The site on the formyl transferase C-terminal domain-containing protein of Aphanomyces astaci posed a problem of mixed chemistry. Small alanines on a helical surface lay near exposed aromatic rings and acidic side chains, so a binder had to cover nonpolar patches without stranding charges. All structures and binding outcomes here were computed, not measured.

Target sequence: MNMQMWRAVGETVGVMCAFASKSVMLIEMHVPSVADVAAMETHMATWTSPPRLDQVDAGSFFYDRFYNALWVRTADTKWVVVTKVQPAGRKVFTPADFANQNKLHPRTQYEFDAVLKE

Starting minibinder, 87 residues: QTYTVEVSEDENGNFKIVLIDPEGDDPRIAAITTEEAVTLVLKNKKNGEITTDRKEYPRSEMTVDKVIEKVKEMFKKMGLSVEVKKQ

Modelled complex:
């Protein structure tokens, strides 16, 4: 992944996955800067039960209410920040809308699943 | 509102900056230490807008006391009150 992919993500890139047994398209996302990662991981370390970052599997995500974002773990132990999602049959949601619909709590680890056959 | 921040250096010479007892709207701060440089990052959210300040210094110039000095300057620049402790 390189900086050109970051620009493409900012203009809309569809990645299909599932959550709570429903298809979800990740519409807009970007790779956070090293500084943004440091700030977020330092913040996570202040939680009562900090995640063990070396054990957070790819596809795991956290809802960041303060910045209205989903922080999604990638296979190379990095992050992608998702800013728009589209659940199947619905309009485009912000992370806050998605979190409200699914009762996502900040500081809790959730998982996106692979989309199974229809 | 006065934030409390602690600064320390670990056994490998890496600086750590921690906001004490943060709440959801509180600023986020971090230090990134390499052999060549120390980068300080402060992010603040006010009225829905996120402001980020990033400062980079040669690693050779930095001590815990110098990091404390720079952290105070960064908070002041954003109009935030801070108390910085050495750990």
């Amino acid at each position: 992944m390189n900086m050109q992919m970051w620009r493409a993500v900012g203009e809309t890139v569809g990645v299909m996955c599932a959550f709570a047994s429903k298809s979800v398209m990740l519409i807009e996302m970007h790779v956070p800067s090293v500084a943004d990662v440091a700030a977020m991981e330092t913040h996570m370390a202040t939680w009562t039960s900090p995640p063990r970052l070396d054990q957070v599997d790819a596809g795991s995500f956290f809802y960041d209410r303060f910045y209205n974002a989903l922080w999604v773990r990638t296979a190379d132990t990095k992050w992608v920040v998702v800013t728009k999602v589209q659940p199947a049959g619905r309009k485009v949601f912000t992370p806050a809308d998605f979190a409200n619909q699914n009762k996502l709590h900040p500081r809790t680890q959730y998982e996106f699943d692979a989309v199974l056959k229809e | 509102q006065t934030y409390t921040v602690e600064v320390s250096e670990d056994e490998n010479g890496n600086f750590k900056i921690v906001l004490i007892d943060p709440e959801g709207d509180d600023p986020r701060i971090a230090a990134i230490t390499t052999e060549e440089a120390v980068t300080l990052v402060l992010k603040n959210k006010k009225n829905g807008e996120i402001t980020t300040d990033r400062k980079e210094y040669p690693r050779s110039e930095m001590t815990v006391d110098k990091v404390i000095e720079k952290v105070k300057e960064m908070f002041k620049k954003m109009g935030l009150s801070v108390e910085v402790k050495k750990q």

In the starting model, the binder's strands lay against the target's helical A35 and A38, and the binder also reached F66 and Y67 in a target loop. Each mutant was made from the working design, the best up to that point.

## Mutant 1: I50L

Benchmarked against the working design, I50L ranked lower for predicted binding. I50, on the binder's fifth strand, had rested against the target's Y67, and the mutant could not be placed reliably. Leucine is the same size but branches differently, suggesting that shape mattered beside this ring.

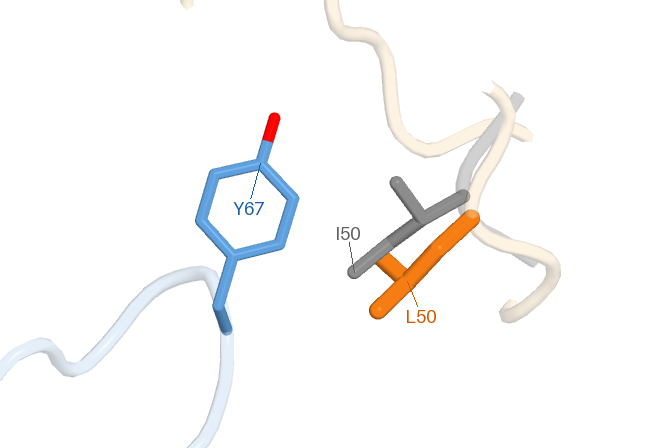
I50L near target Y67, with the old side chain gray, the new one orange and target residues blue. The close-ups each come from a single predicted structure, whose polar contacts are dashed; the text follows the consensus of the predictions, so the two can differ.

## Mutant 2: R28G

The R28G mutant probably bound less well, by prediction, and had no dependable pose. On the third strand, R28 had formed a salt bridge with the target's D64, hydrogen-bonded to H43 and lain against Y67. Glycine could supply none of this.

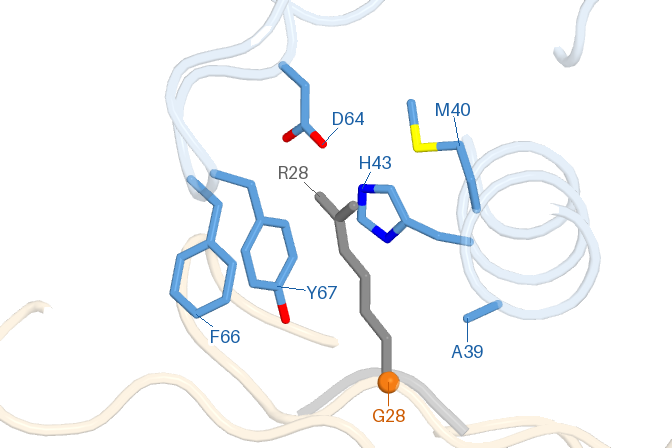
R28G laid onto the earlier pose, near target H43, D64 and Y67.

## Mutant 3: A30F

With A30F, the binder was expected to bind less strongly. A30, also on the third strand, had met the target's A38. No trustworthy complex emerged, perhaps because a phenyl ring could not fit where two methyl groups had met.

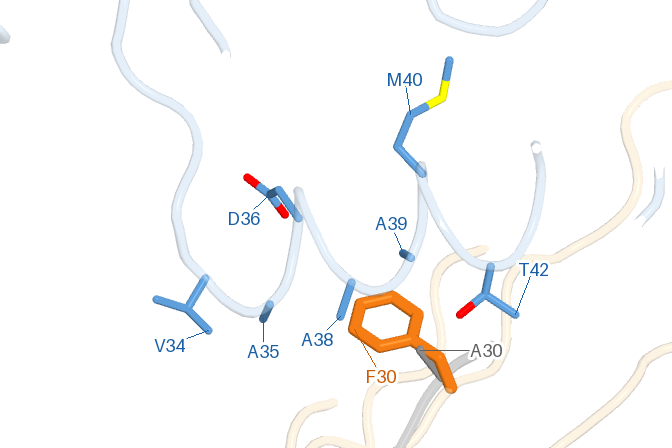
A30F laid onto the earlier pose, near target A38, A39 and T42.

## Mutant 4: D25I+V41L

When D25I+V41L was tried, modelled binding dropped. The binder's loop residue D25 had leaned on the target's F66, and fourth-strand V41 on A35. The mutant's placement was uncertain, and neither replacement could be blamed separately.

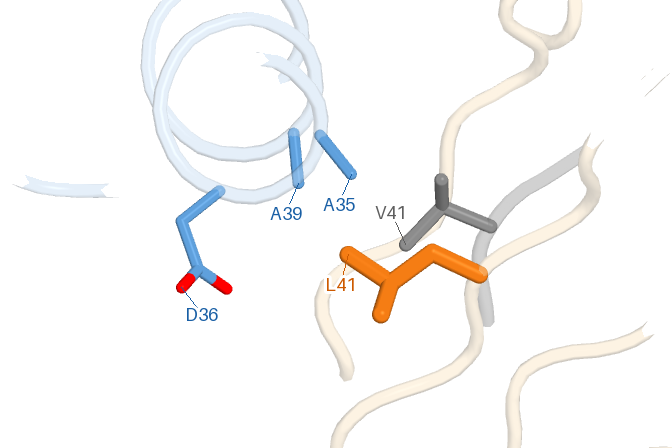
V41L near target A35, D36 and A39.

## Mutant 5: R54I

Against the working design, R54I likely lost on predicted binding. Fifth-strand R54 had hydrogen-bonded to the target's S33, covered A35 and paired with D36. Isoleucine could make neither polar interaction, which may have mattered in this starting design, and no reliable pose was found.

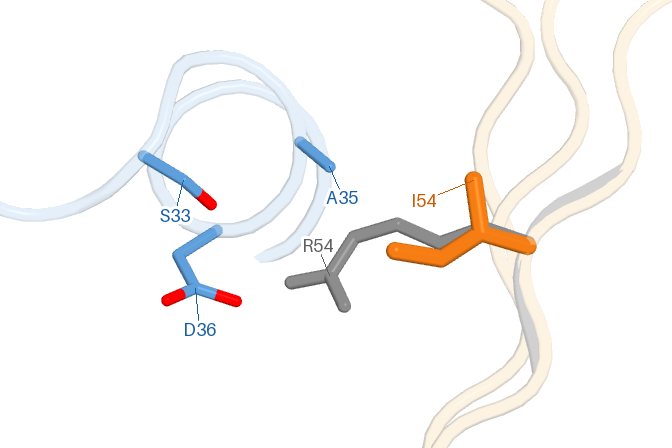
R54I laid onto the earlier pose, near target S33, A35 and D36.

## Mutant 6: P27L

P27L ranked far higher for predicted binding and became the working design. The third-strand proline had made no steady contact, and leucine only grazed the target's F66. Elsewhere, binder A30 gained target A39 and K43 gained F66, while the P22–T46 and V41–A35 contacts and R28's hydrogen bond to H43 were lost. Removing proline may have let the strand settle better.

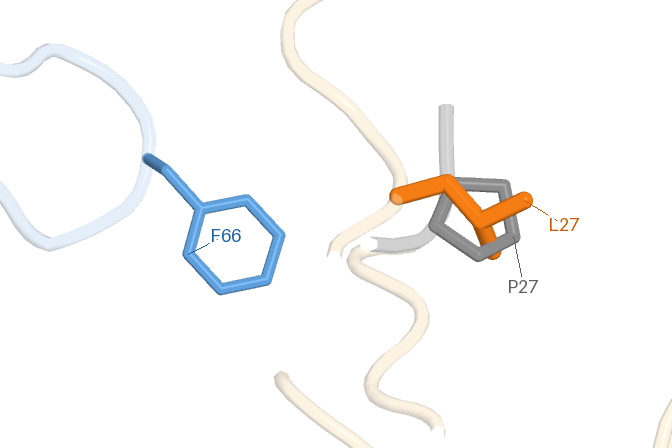
P27L near target F66.

## Mutant 7: R28E

The R28E mutant probably bound far worse, according to the model, and lacked a credible pose. R28 had been lying against the target's H43 and F66 while pairing with D64. Glutamate presumably turned that attraction into repulsion.

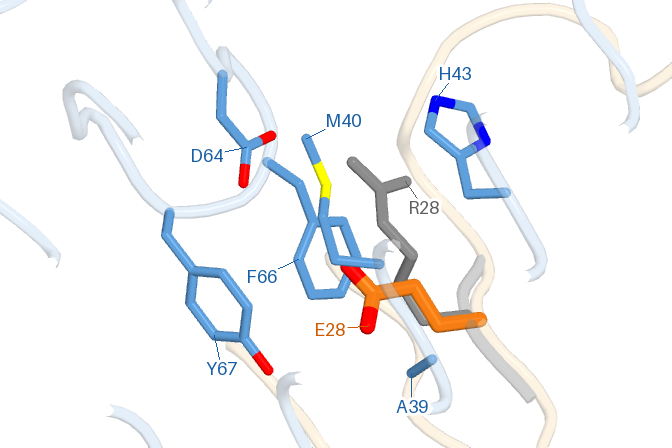
R28E laid onto the earlier pose, near target H43, D64 and F66.

## Mutant 8: R28I+R54W

With R28I+R54W, binding was predicted to be much weaker, and no arrangement was convincing. Binder R54 had by then only brushed the target's A35. Losing R28's salt bridge to D64 therefore seemed the likelier cause, though the replacements were not separated.

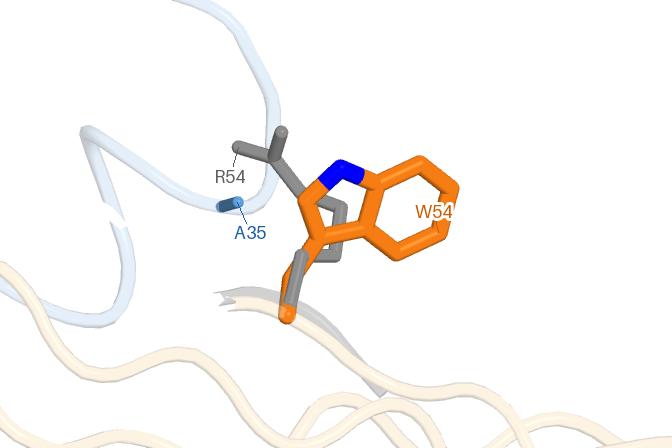
R54W laid onto the earlier pose, near target A35.

## Mutant 9: E23D

When E23D was tried, modelled binding held about steady, and the working design kept E23. Both acids skimmed the target's R107 from a binder loop, so shortening the side chain apparently mattered little.

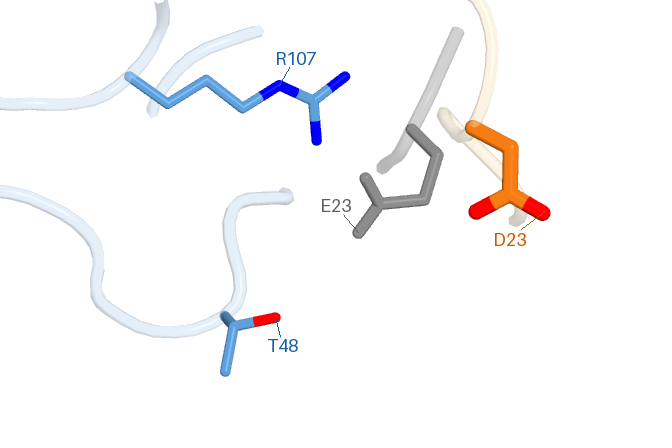
E23D near target T48 and R107.

## Mutant 10: D21N+R54V

D21N+R54V likely won on predicted binding by a wide margin, and both replacements were kept. Loop position 21 made no steady contact before or after, and valine gave up R54's faint touch on the target's A35. Binder V41 regained A35 and K43 settled against D36 and A39, while the A30–A39 and I32–A35 contacts lapsed. The benefit seemed indirect and could not be assigned to either replacement. Unlike in mutant 5, R54 had no salt bridge left to lose.

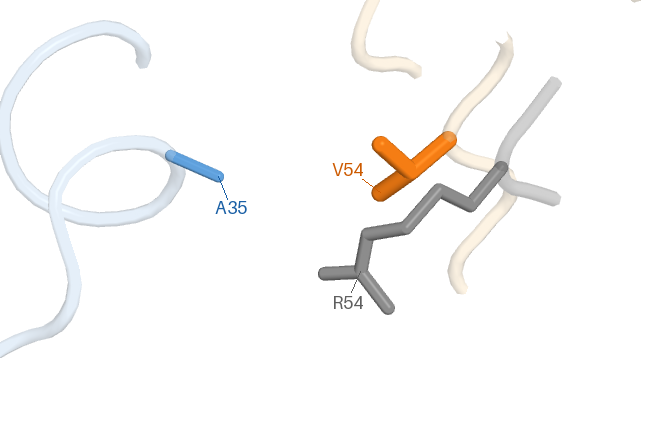
R54V near target A35.

## Mutant 11: N44H

N44H ranked higher for predicted binding and was carried forward. The fourth-strand asparagine had no steady partner, and histidine just reached the target's F66. Binder D25 came to rest on F66, while R28 left A39. Better coverage of the aromatic ring was a plausible explanation.

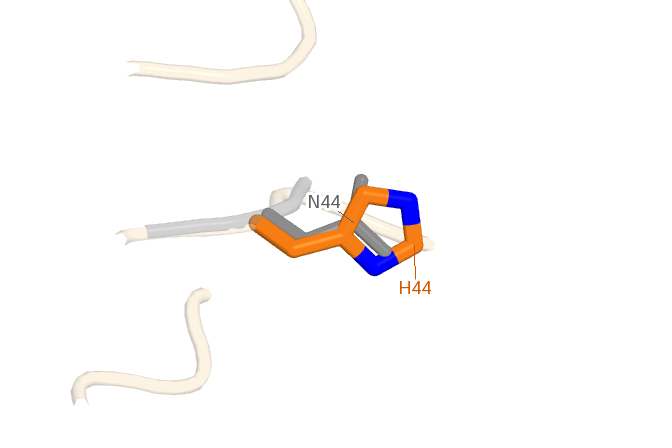
N44H, with no target residue close enough to be drawn.

## Mutant 12: V41I+T52K

The V41I+T52K mutant probably bound worse, by prediction. Isoleucine kept valine's contact with the target's A35, and fifth-strand position 52 found no steady partner with either side chain. Binder A30 gained T42, but K43 lost its packing against A39 and Y67, which may have been the cost.

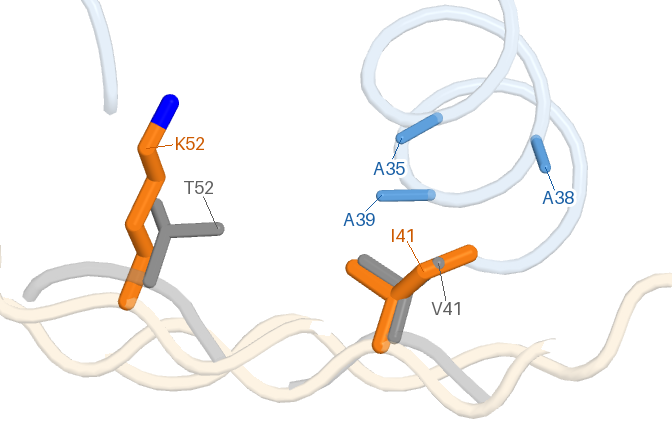
V41I+T52K, with target A35, A38 and A39.

## Mutant 13: V41F+K43W

With V41F+K43W, the binder was expected to bind far less strongly, and its position became indeterminate. Fourth-strand K43 had stretched across the target's A39 and F66, paired with D36 and hydrogen-bonded to Y67. Tryptophan removed that charge, and phenylalanine added bulk opposite A35; either could have been responsible.

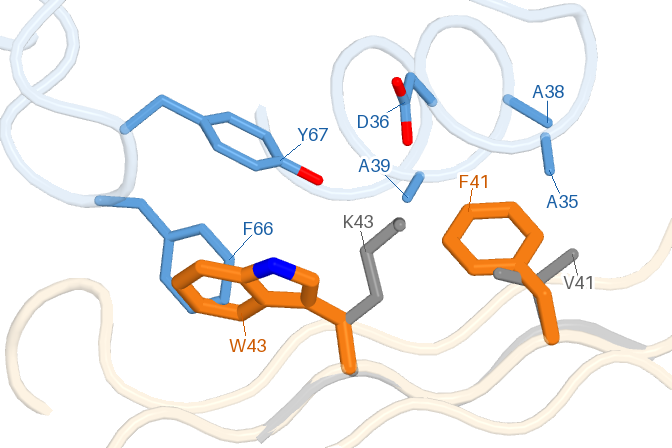
V41F+K43W laid onto the earlier pose, near target A35, D36, F66 and Y67.

## Mutant 14: L27R+V54W

When L27R+V54W was tried, modelled binding fell sharply. Position 27 traded a light touch on the target's F66 for one on Y67, and position 54 lost its marginal contact with A35. Binder D25 and R28 both left F66. D26 picked up F66 and a backbone hydrogen bond to Y67, R28 reached A39, and D25 escaped the like charge of D64, but these gains apparently did not compensate.

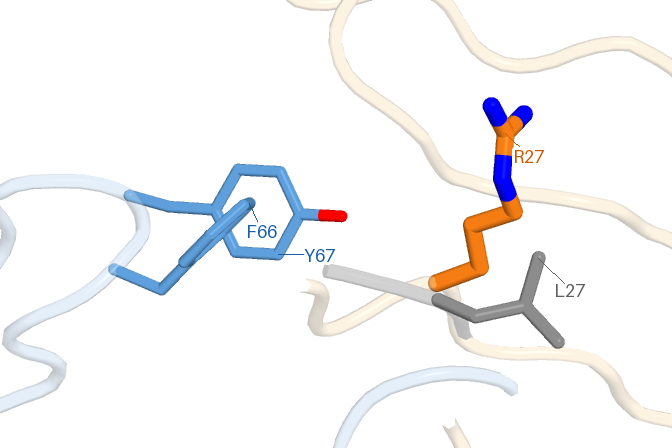
L27R near target F66 and Y67.

## Mutant 15: T52K

T52K alone likely lost heavily on predicted binding. Where threonine had made no steady contact, lysine formed a salt bridge with the target's D36, yet binder K43 again lost A39. Crowding K43 with another positive charge may have disturbed it, although the contacts did not explain why the loss exceeded that of mutant 12.

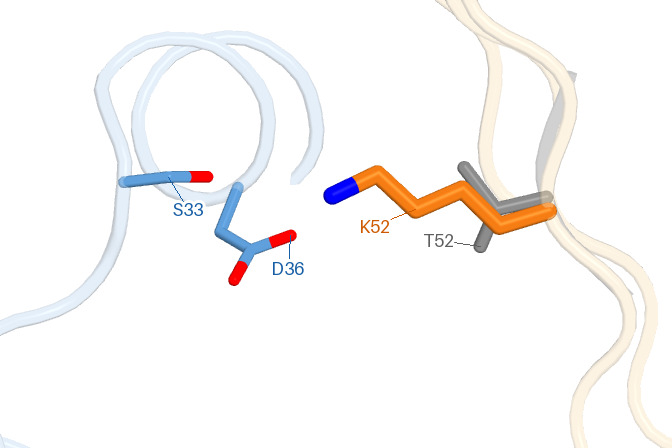
T52K near target S33 and D36.

## Mutant 16: L27A+K43P

L27A+K43P ranked far lower for predicted binding, and the pose shifted. Alanine still grazed the target's F66, but proline only brushed F66 and Y67, forfeiting K43's salt bridge to D36 and hydrogen bond to Y67. Proline also suits strands poorly, making it the likelier, though unisolated, cause.

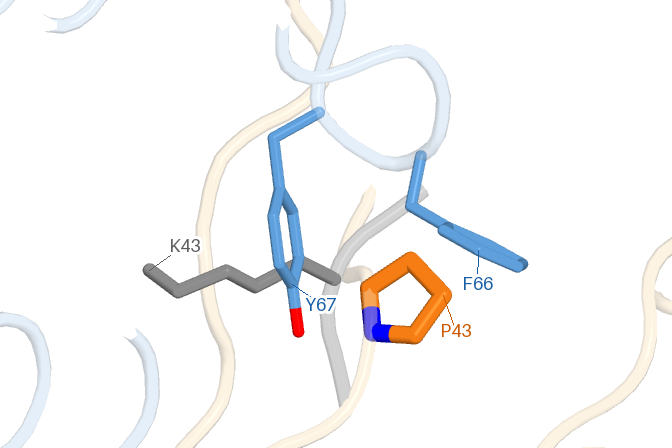
K43P near target F66 and Y67, with the old binder laid onto the new pose.

## What the target asked of a binder

The best design was mutant 11, carrying D21N+P27L+N44H+R54V. Its modelled interface was confident, and it ranked far above the start for predicted binding.

Final sequence: QTYTVEVSEDENGNFKIVLINPEGDDLRIAAITTEEAVTLVLKHKKNGEITTDVKEYPRSEMTVDKVIEKVKEMFKKMGLSVEVKKQ

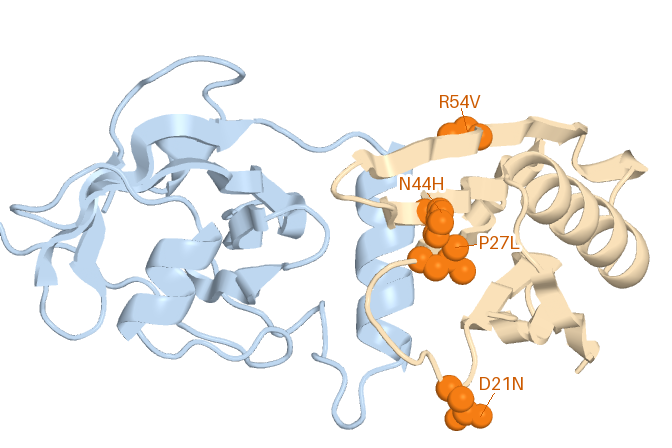
The final complex, with the target pale blue, the binder pale orange and side chains that differ from the start as orange spheres.

The predictions favored long, positive side chains at binder positions 28 and 43, where R28 paired with the target's D64 and K43 with D36 while both lay against aromatic rings. The target's F66 and Y67 were further covered by binder I50 and, at F66, by D25 and K45, with K45 also hydrogen-bonding to the loop's backbone. Opposite the target's V34, A35 and A38, the models favored modest aliphatic side chains: A30, I32 and V41.

At the edge, the predictions preferred leucine to proline at 27, histidine to asparagine at 44, and N21 with V54 as a pair. They argued against removing or reversing the charge at 28, an aromatic ring at 30, leucine at 50 and lysine at 52, and, from paired replacements only, against replacing K43 or enlarging V41. A new salt bridge did not by itself improve predicted binding; the largest gains came from positions that scarcely touched the target.